Student: A cysteine sits among greasy side chains in this helical site on an anti-sigma factor from Peptoniphilaceae.

The target: MEKISLKIPANAKYFSSVRLFLSGILTGMNFDIEKIEDLKMALSECLNVALKLECEEIIEIEFAISGNQIKIKIGNICEKETDFSEEISLPLKIVECLVDKCEMEDENLIITAEV

The starting nanobody: QVQLQESGGGLVQPGSSLRLSCAASGFDLDQPQHHWVRQAPGKGPEWVSIIINKRGLQNYATSVKGRFSISRDNPSKTLYLQMNSLRPEDSAVYYCARLDYGLFGTLLDLFDEAYRGQGTQVTVSS

A model of the two together, with the target as the first chain:
């Protein structure tokens, strides 16, 4: 299992660079093109959620890669006193239809896709 | 000019079914995101369902899951919402909405007239 980490400023102008990096990783895996597009869209929604909920002005992204699985961890999501509102829960509903698993763990949003 | 027009609403009894239609012009339905949203009098807006991308992946609000079904017909450029086992709390104006791929807006963006139609009224009452 290989792990690759990125740190970016919490600013949407860097999201296209993260998507391009993900595309590079996925080229070495056996995902079909439609699944790759789904993962890139799911990543974009996760980054938008992290941008709305971050409290350190940095977004950290970790890619954990195994032969047939990729996990993408996005954080740190600041635990504010507001529970997930409609503005956060709707992006997560979109992500759920694009990936094999979507979960929140220890102030991180984690998405999983399998070939 | 891109336009969305909802139809198929009406007054029905609890337990009934309705099928809403959304006619789209000026774009293909298999591109970005297509949603159904609703708003009852005196209540805030509520997201109902989405169909997304060429594969037609779908999701639903918990309150309607198992009772409602979203679909589309790309040749006729028509989006549908099949509503079964209707309840009085389903009474609302229903809107179809379209968002482009990329940055996701808020629920209030789905209610912006630039992205939705004029709505169709559904009333579930005896």
């Amino acid at each position: 299992m290989e792990k690759i980490s990125l740190k970016i400023p919490a600013n949407a102008k860097y999201f296209s660079s993260v998507r391009l990096f993900l595309s590079g990783i996925l080229t070495g895996m056996n995902f079909d093109i439609e699944k790759i597009e789904d993962l890139k869209m799911a990543l974009s929604e996760c980054l938008n959620v992290a941008l709305k909920l971050e409290c350190e002005e940095i977004i950290e992204i970790e890619f954990a890669i195994s032969g047939n699985q990729i996990k993408i961890k996005i954080g740190n999501i600041c635990e504010k006193e507001t529970d997930f509102s409609e503005e956060i829960s709707l992006p997560l509903k979109i992500v759920e239809c694009l990936v094999d698993k979507c979960e929140m763990e220890d102030e991180n949003l984690i998405i999983t896709a399998e070939v | 000019q891109v336009q969305l027009q909802e139809s198929g609403g009406g007054l029905v009894q609890p337990g009934s079914s309705l099928r809403l239609s959304c006619a789209a012009s000026g774009f293909d339905l298999d591109q970005p995101q297509h949603h159904w949203v609703r708003q009852a009098p005196g209540k805030g807006p509520e997201w109902v369902s989405i169909i997304i991308n060429k594969r037609g992946l779908q999701n639903y609000a918990t309150s309607v899951k198992g009772r409602f079904s979203i679909s589309r017909d790309n040749p006729s450029k028509t989006l549908y919402l099949q509503m079964n086992s209707l309840r009085p709390e389903d009474s609302a104006v229903y809107y179809c909405a379209r968002l482009d791929y990329g940055l996701f807006g808020t629920l209030l963006d789905l209610f912006d007239e630039a992205y939705r139609g004029q709505g169709t009224q559904v009333t579930v009452s005896s």

How do they meet?

Tutor: That cysteine, target Cys97, touches Leu57 of the binder's CDR2 loop. The binder's Ile50, Ile52, Phe104 and framework Trp47 cover a hydrophobic patch formed by target Met41, Leu90, Pro91, Ile94 and Leu98, while its Arg55 pairs with target Glu34 and Asp38. Every structure and effect on binding here comes from computation, not experiment.

Student: What happens with binder Asn53 to Met, Tyr101 to Phe and Phe104 to Trp?

Tutor: Predicted affinity decreases. Asn53 in CDR2 normally hydrogen-bonds to target Asp38, a role methionine cannot fill, and the two CDR3 rings rest on the hydrophobic patch. The candidate has no reliable pose, so the cause is uncertain.

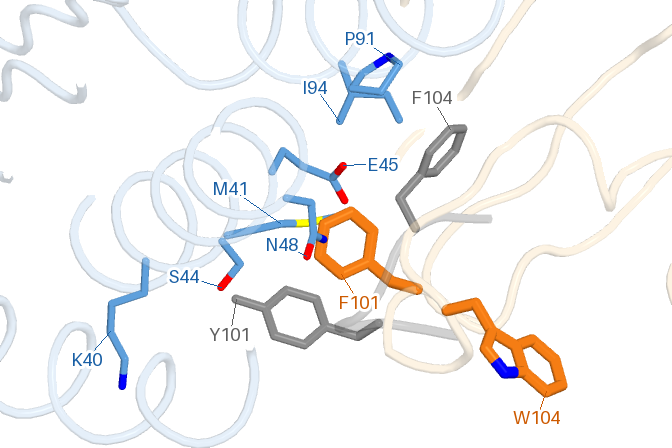
Phe104 to Trp and Tyr101 to Phe near target Met41 and Ile94, with old side chains gray, new ones orange and target residues blue. Here and below, any dashes link polar atoms that lie close in one sampled model; only those that persist from model to model count as bonds in the text.

Student: And Ile52 to Leu, Tyr101 to Arg and Phe104 to Tyr?

Tutor: The score is about level, so the start remains the working design. Position 52 trades target Met41 and Leu98 for Cys97, and both CDR3 residues leave the patch. The contacts don't explain why this costs so little.

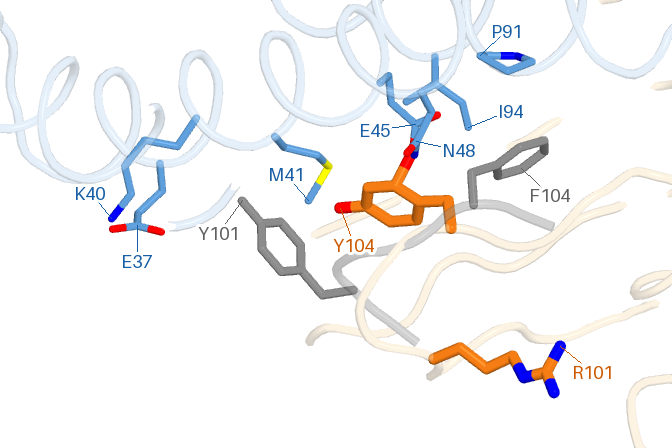
Phe104 to Tyr and Tyr101 to Arg near target Met41 and Asn48.

Student: What about Leu57 to Lys, Asp100 to Pro and Phe104 to Tyr?

Tutor: This candidate outperforms in silico and becomes the working design. In a shifted pose, Tyr104 lies against target Arg19, Lys40 and Met41 and hydrogen-bonds to Glu37 and Lys40. Lys57 still touches target Cys97 and adds a bond to Val99's backbone. Pro100 has no lasting contact but may shape CDR3.

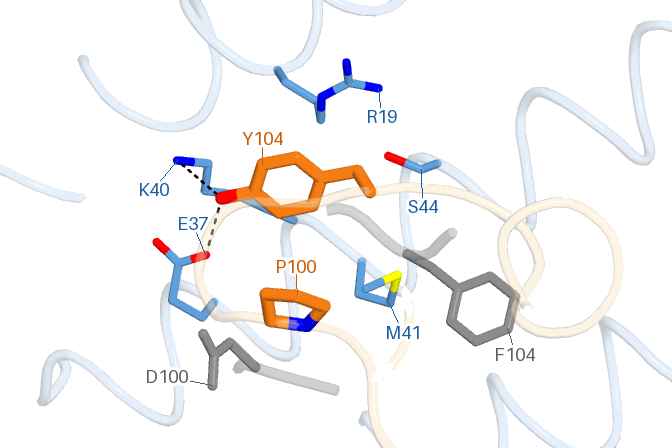
Phe104 to Tyr and Asp100 to Pro, with target Glu37 and Lys40.

Student: Gln31 to Tyr, Ile52 to Leu, Lys57 to Trp and Thr106 to His?

Tutor: Predicted affinity hardly changes, and nothing is kept. The binder sits differently, with Trp57 on target Ile94 and Cys97, and Leu52 on target Met41. That may offset losing Lys57's backbone bond and the contact between CDR1's Gln31 and target Glu34.

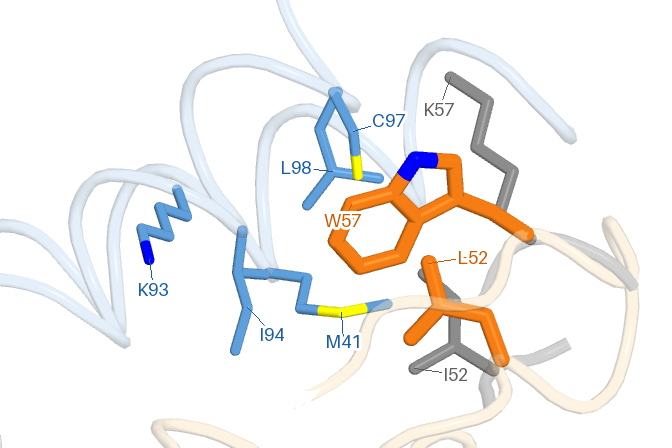
Lys57 to Trp and Ile52 to Leu near target Met41 and Cys97.

Student: How about Gln33 to Arg, Lys57 to Phe, Tyr101 to Lys and Gly102 to Lys?

Tutor: It is far less likely to bind, by the model, and no dependable pose emerges. Phenylalanine cannot reproduce Lys57's hydrogen bond, and removing Tyr101, which bonds to target Glu37, may hurt too.

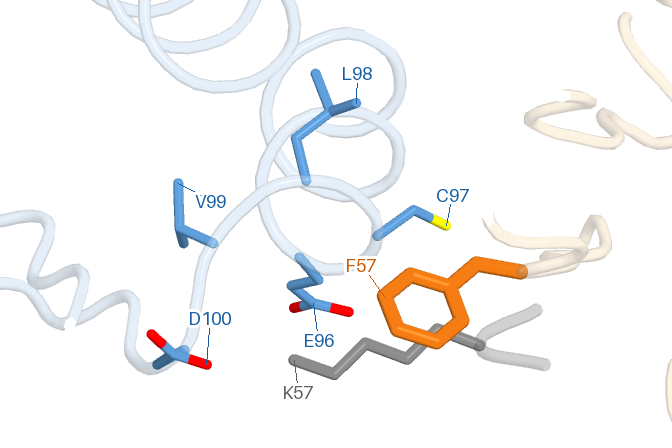
Lys57 to Phe near target Cys97 and Val99.

Student: Asn59 to Val, Tyr101 to Arg and Tyr104 to Ser?

Tutor: The predicted effect is negative. In CDR2, valine touches target Cys97 but forfeits Asn59's hydrogen bonds to target Lys93 and Glu96. Arg101 leaves target Glu37, and Ser104 bonds to target Glu45 and Asn48 without replacing the ring's packing.

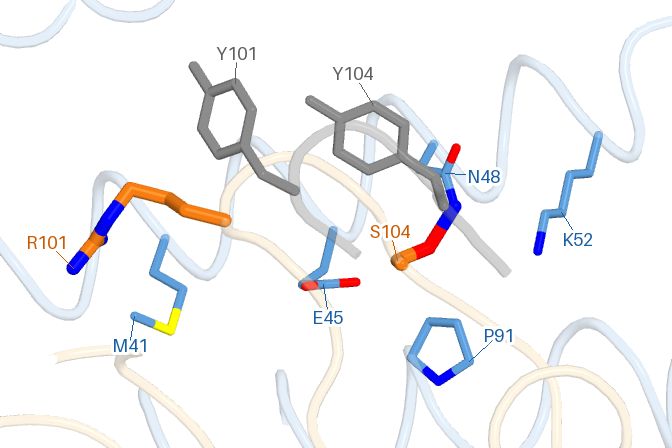
Tyr104 to Ser and Tyr101 to Arg, with target Glu45 and Asn48.

Student: What of Gln31 to Tyr, Arg55 to Glu, Asn59 to Tyr and Leu108 to Ser?

Tutor: It is far inferior by the score, with no trustworthy pose. Arg55 currently forms a salt bridge with the target's Asp100, which glutamate might repel. Tyrosine may also be too bulky for Asn59's bonding geometry.

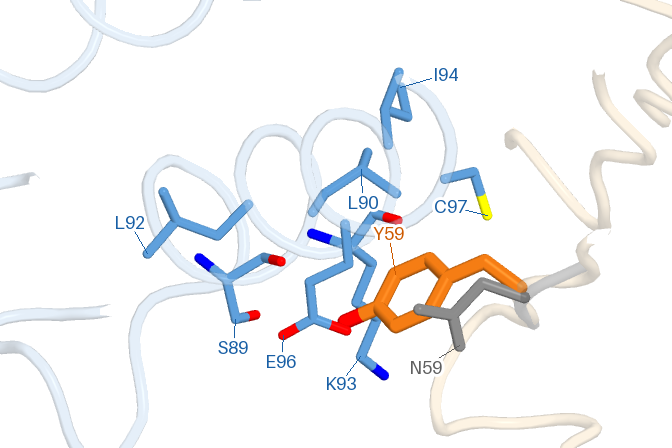
Asn59 to Tyr near target Lys93 and Glu96.

Student: Tyr101 to Arg, Leu103 to Asp, Thr106 to Ser and Leu107 to Tyr?

Tutor: Predicted affinity increases, and all four CDR3 edits are kept. Unlike the unengaged leucine, Tyr107 spreads over target Glu45, Leu90, Pro91 and Ile94, its backbone bonding to that glutamate. Arg101 exchanges target Glu37 for a salt bridge with Glu34. Covering the patch with a broad ring plausibly helps, though no edit is isolated.

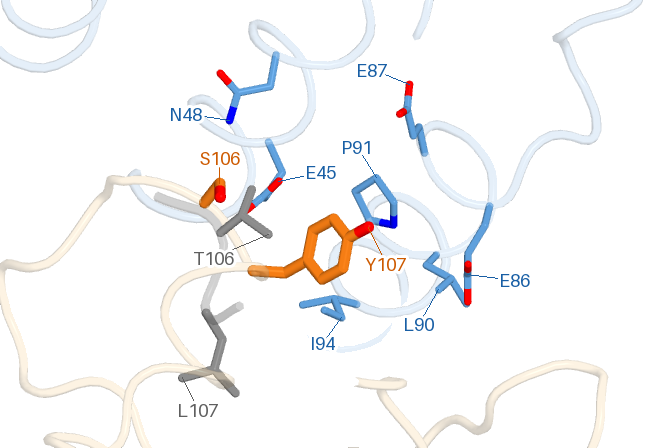
Leu107 to Tyr and Thr106 to Ser near target Glu45 and Pro91.

Student: And Asn59 to Trp, Arg101 to Lys and Tyr104 to Thr?

Tutor: It underperforms badly in silico. The pose moves, Asn59's hydrogen bonds vanish, and threonine gives up the ring's hold on target Met41 and Ser44. Lys101, despite keeping the charge, loses the bridge to target Glu34.

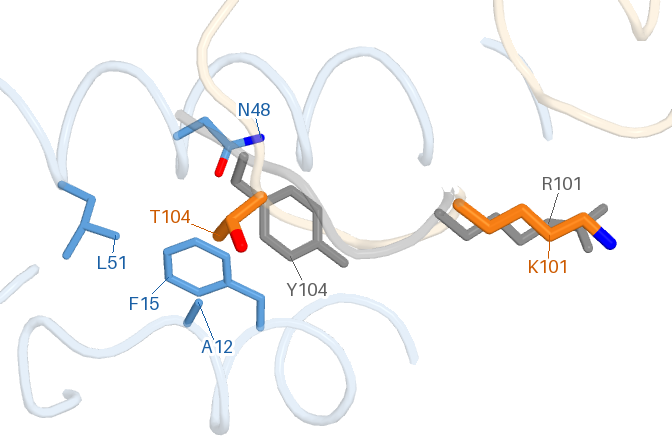
Tyr104 to Thr and Arg101 to Lys, with target Ala12 and Phe15.

Student: Pro32 to Val, Arg101 to Ser and Tyr107 to Val?

Tutor: Predicted affinity decreases sharply. Positions 32 and 101 both release target Glu34. The smaller Val107 retains target Leu90 and Ile94 but misses Glu45 and Pro91.

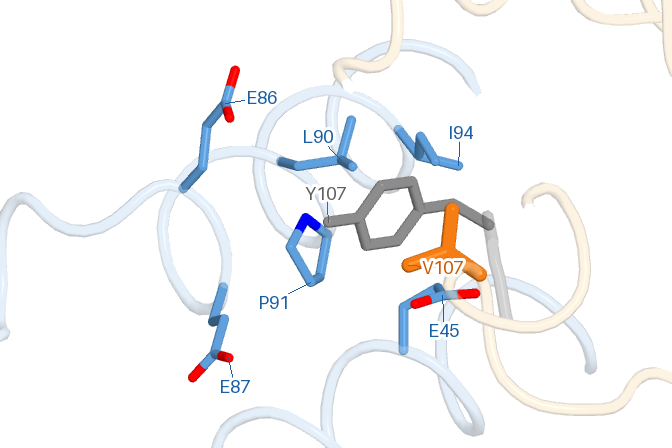
Tyr107 to Val near target Leu90 and Ile94.

Student: How do Ile50 to Thr, Tyr104 to Trp and Ser106 to Asp fare?

Tutor: Their predicted effect is negative. As the binder shifts, polar Thr50 lets go of target Cys97, and Trp104 keeps target Met41 but not Ser44. Asp106 loses a faint contact with target Glu45, perhaps through charge repulsion.

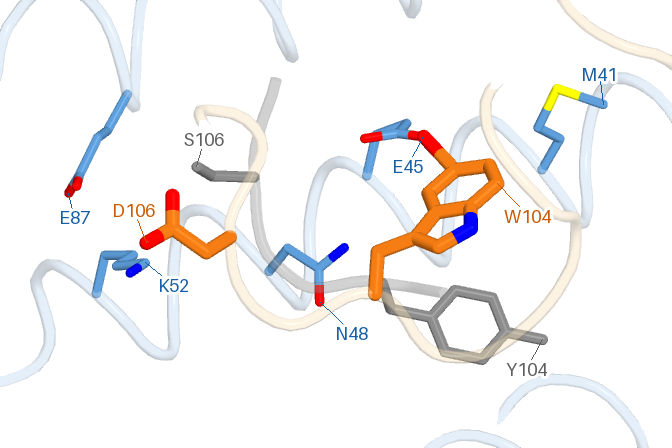
Tyr104 to Trp and Ser106 to Asp near target Met41 and Glu45.

Student: Ile52 to Pro, Arg101 to Ile, Gly105 to Ala and Ser106 to Asn?

Tutor: This candidate is inferior by the score. Ile101 rests on target Glu37 but cannot form a salt bridge. The other edited positions keep their contacts, while binder Arg55 loses its bridge to target Asp38.

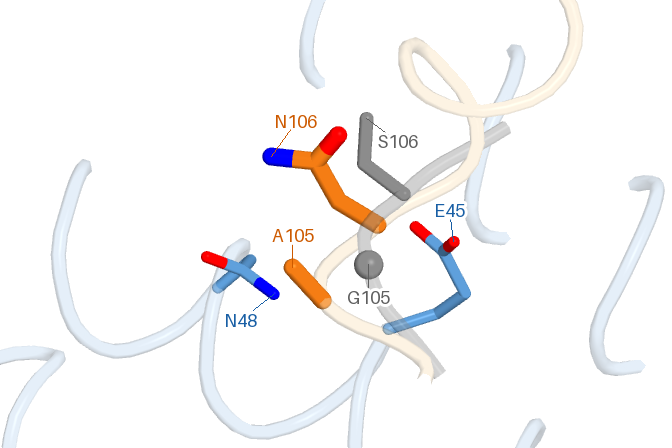
Gly105 to Ala and Ser106 to Asn near target Glu45 and Asn48.

Student: What about Gln33 to Phe, Gln58 to Trp, Arg101 to Lys and Ser106 to Tyr?

Tutor: By the model, it is much less likely to bind. In an altered pose, CDR1's Phe33 gains target Met41 and Ile94 but sacrifices a hydrogen bond to Asp38. Lys101 again misses target Glu34, and the other new rings merely graze the surface.

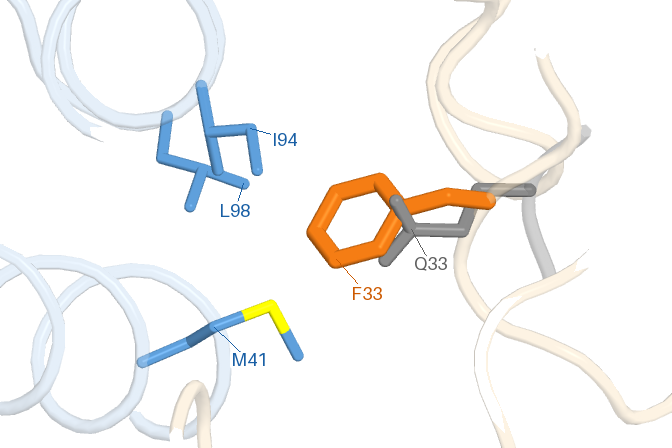
Gln33 to Phe near target Met41, Ile94 and Leu98.

Student: Gln33 to Met, Arg55 to Ile, Lys57 to Glu and Tyr107 to Phe?

Tutor: The predicted effect is strongly negative. The edits remove two polar partners of target Asp38 and the lysine bonding to the target backbone at Glu96 and Val99. Without a credible pose, that explanation stays tentative.

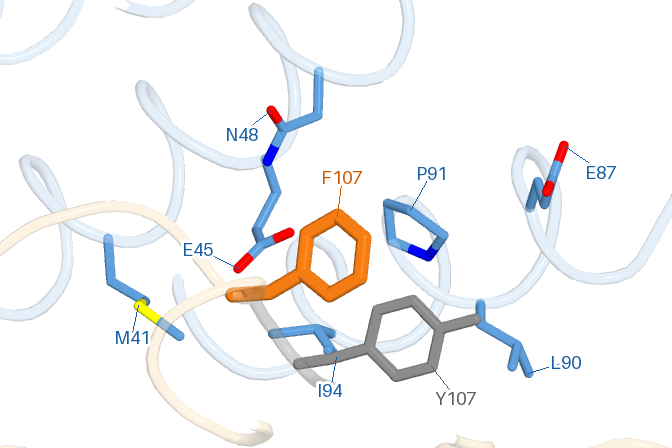
Tyr107 to Phe near target Glu45 and Pro91.

Student: And Pro32 to Val, Gln58 to Ile and Tyr107 to Val?

Tutor: It underperforms in silico. Val32 loses target Glu34, and Val107 holds target Glu45 and Ile94 but not Leu90 or Pro91. The drop is smaller than with the earlier valine pair, possibly because Arg101 remains.

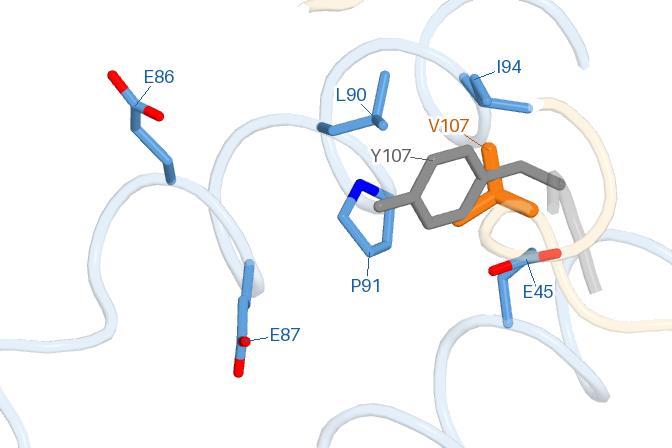
Tyr107 to Val near target Glu45 and Ile94.

Student: Asn53 to Gly, Gly105 to Ala and Glu113 to Pro?

Tutor: This is superior by the score and becomes the working design. The new residues make little or no contact, and position 105 loses its backbone bond to target Asn48. However, the pose shifts, bringing Ile50 onto target Ile94 and Ile52 onto target Met41 and Leu98. The benefit may come indirectly from loop shape.

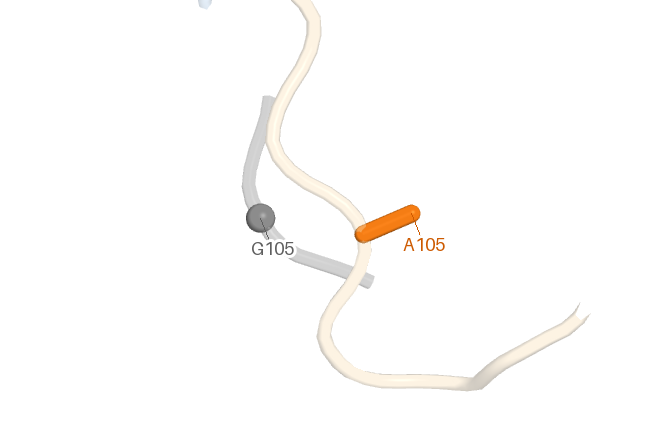
Gly105 to Ala, with no target residue close enough to draw.

Student: What of Pro32 to Val, Tyr107 to Val and Asp109 to Ala?

Tutor: Predicted affinity decreases. The binder moves, and Val107 meets target Glu86, abandoning the patch and tyrosine's bonds to target Glu45 and Glu87. The other two positions have little contact to lose.

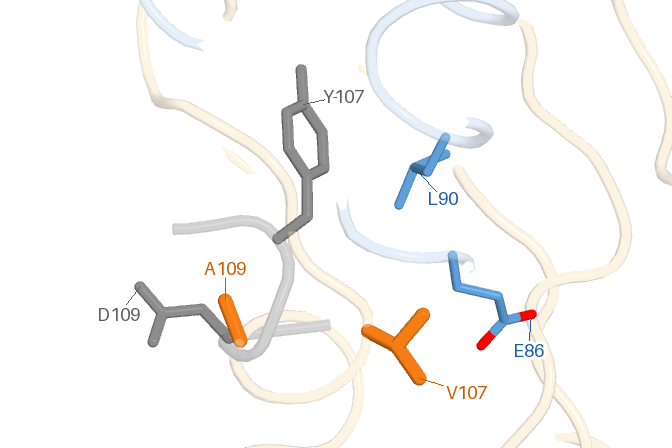
Tyr107 to Val and Asp109 to Ala, with target Glu86 and Leu90.

Student: Gly53 to Ser, Arg55 to Gly and Tyr107 to Ala?

Tutor: It is less likely to bind, by the model. With the pose displaced, Gly55 loses all of arginine's contacts, including the bridge to target Asp38. Ala107 reaches target Leu90 and Pro91 but not Ile94.

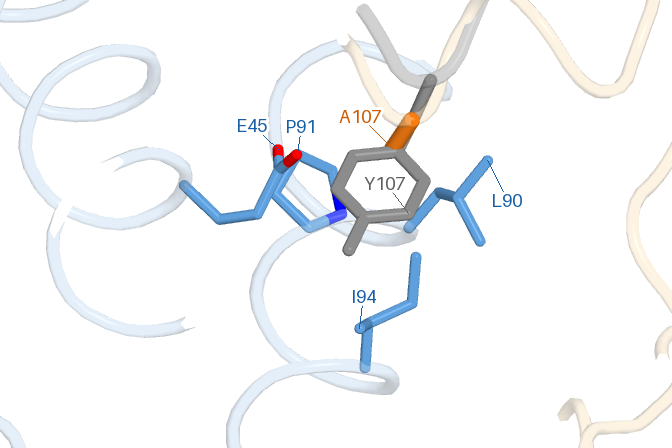
Tyr107 to Ala near target Leu90, Pro91 and Ile94.

Student: Which design is best overall?

Tutor: The working design, carrying Gly53, Lys57, Pro100, Arg101, Asp103, Tyr104, Ala105, Ser106, Tyr107 and Pro113. It far outperforms the start in silico, with a moderately confident interface.

Its sequence: QVQLQESGGGLVQPGSSLRLSCAASGFDLDQPQHHWVRQAPGKGPEWVSIIIGKRGKQNYATSVKGRFSISRDNPSKTLYLQMNSLRPEDSAVYYCARLPRGDYASYLDLFDPAYRGQGTQVTVSS

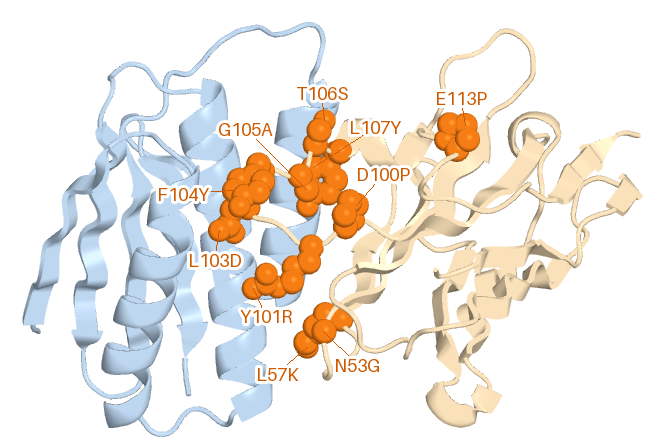
The final complex, with the target pale blue, the binder pale orange and side chains differing from the start as orange spheres.

Student: So what does this target want?

Tutor: The predictions favor covering its hydrophobic patch with binder Trp47, Ile50, Ile52 and a broad tyrosine at 107. Around that, they favor complementary charges: Arg55 for target Asp38, Lys54 for target Glu37 and Asp103 for target Arg19. Lys57 and Asn59 meet target Cys97, with the asparagine also hydrogen-bonding to target Lys93 and Glu96.

They argue against shrinking Tyr107, removing Arg55's positive charge or making position 59 greasy or aromatic. Candidates replacing Arg101 or Tyr104 also lose, although the final contacts don't explain why. Because the edits always come in groups, each preference remains an inference.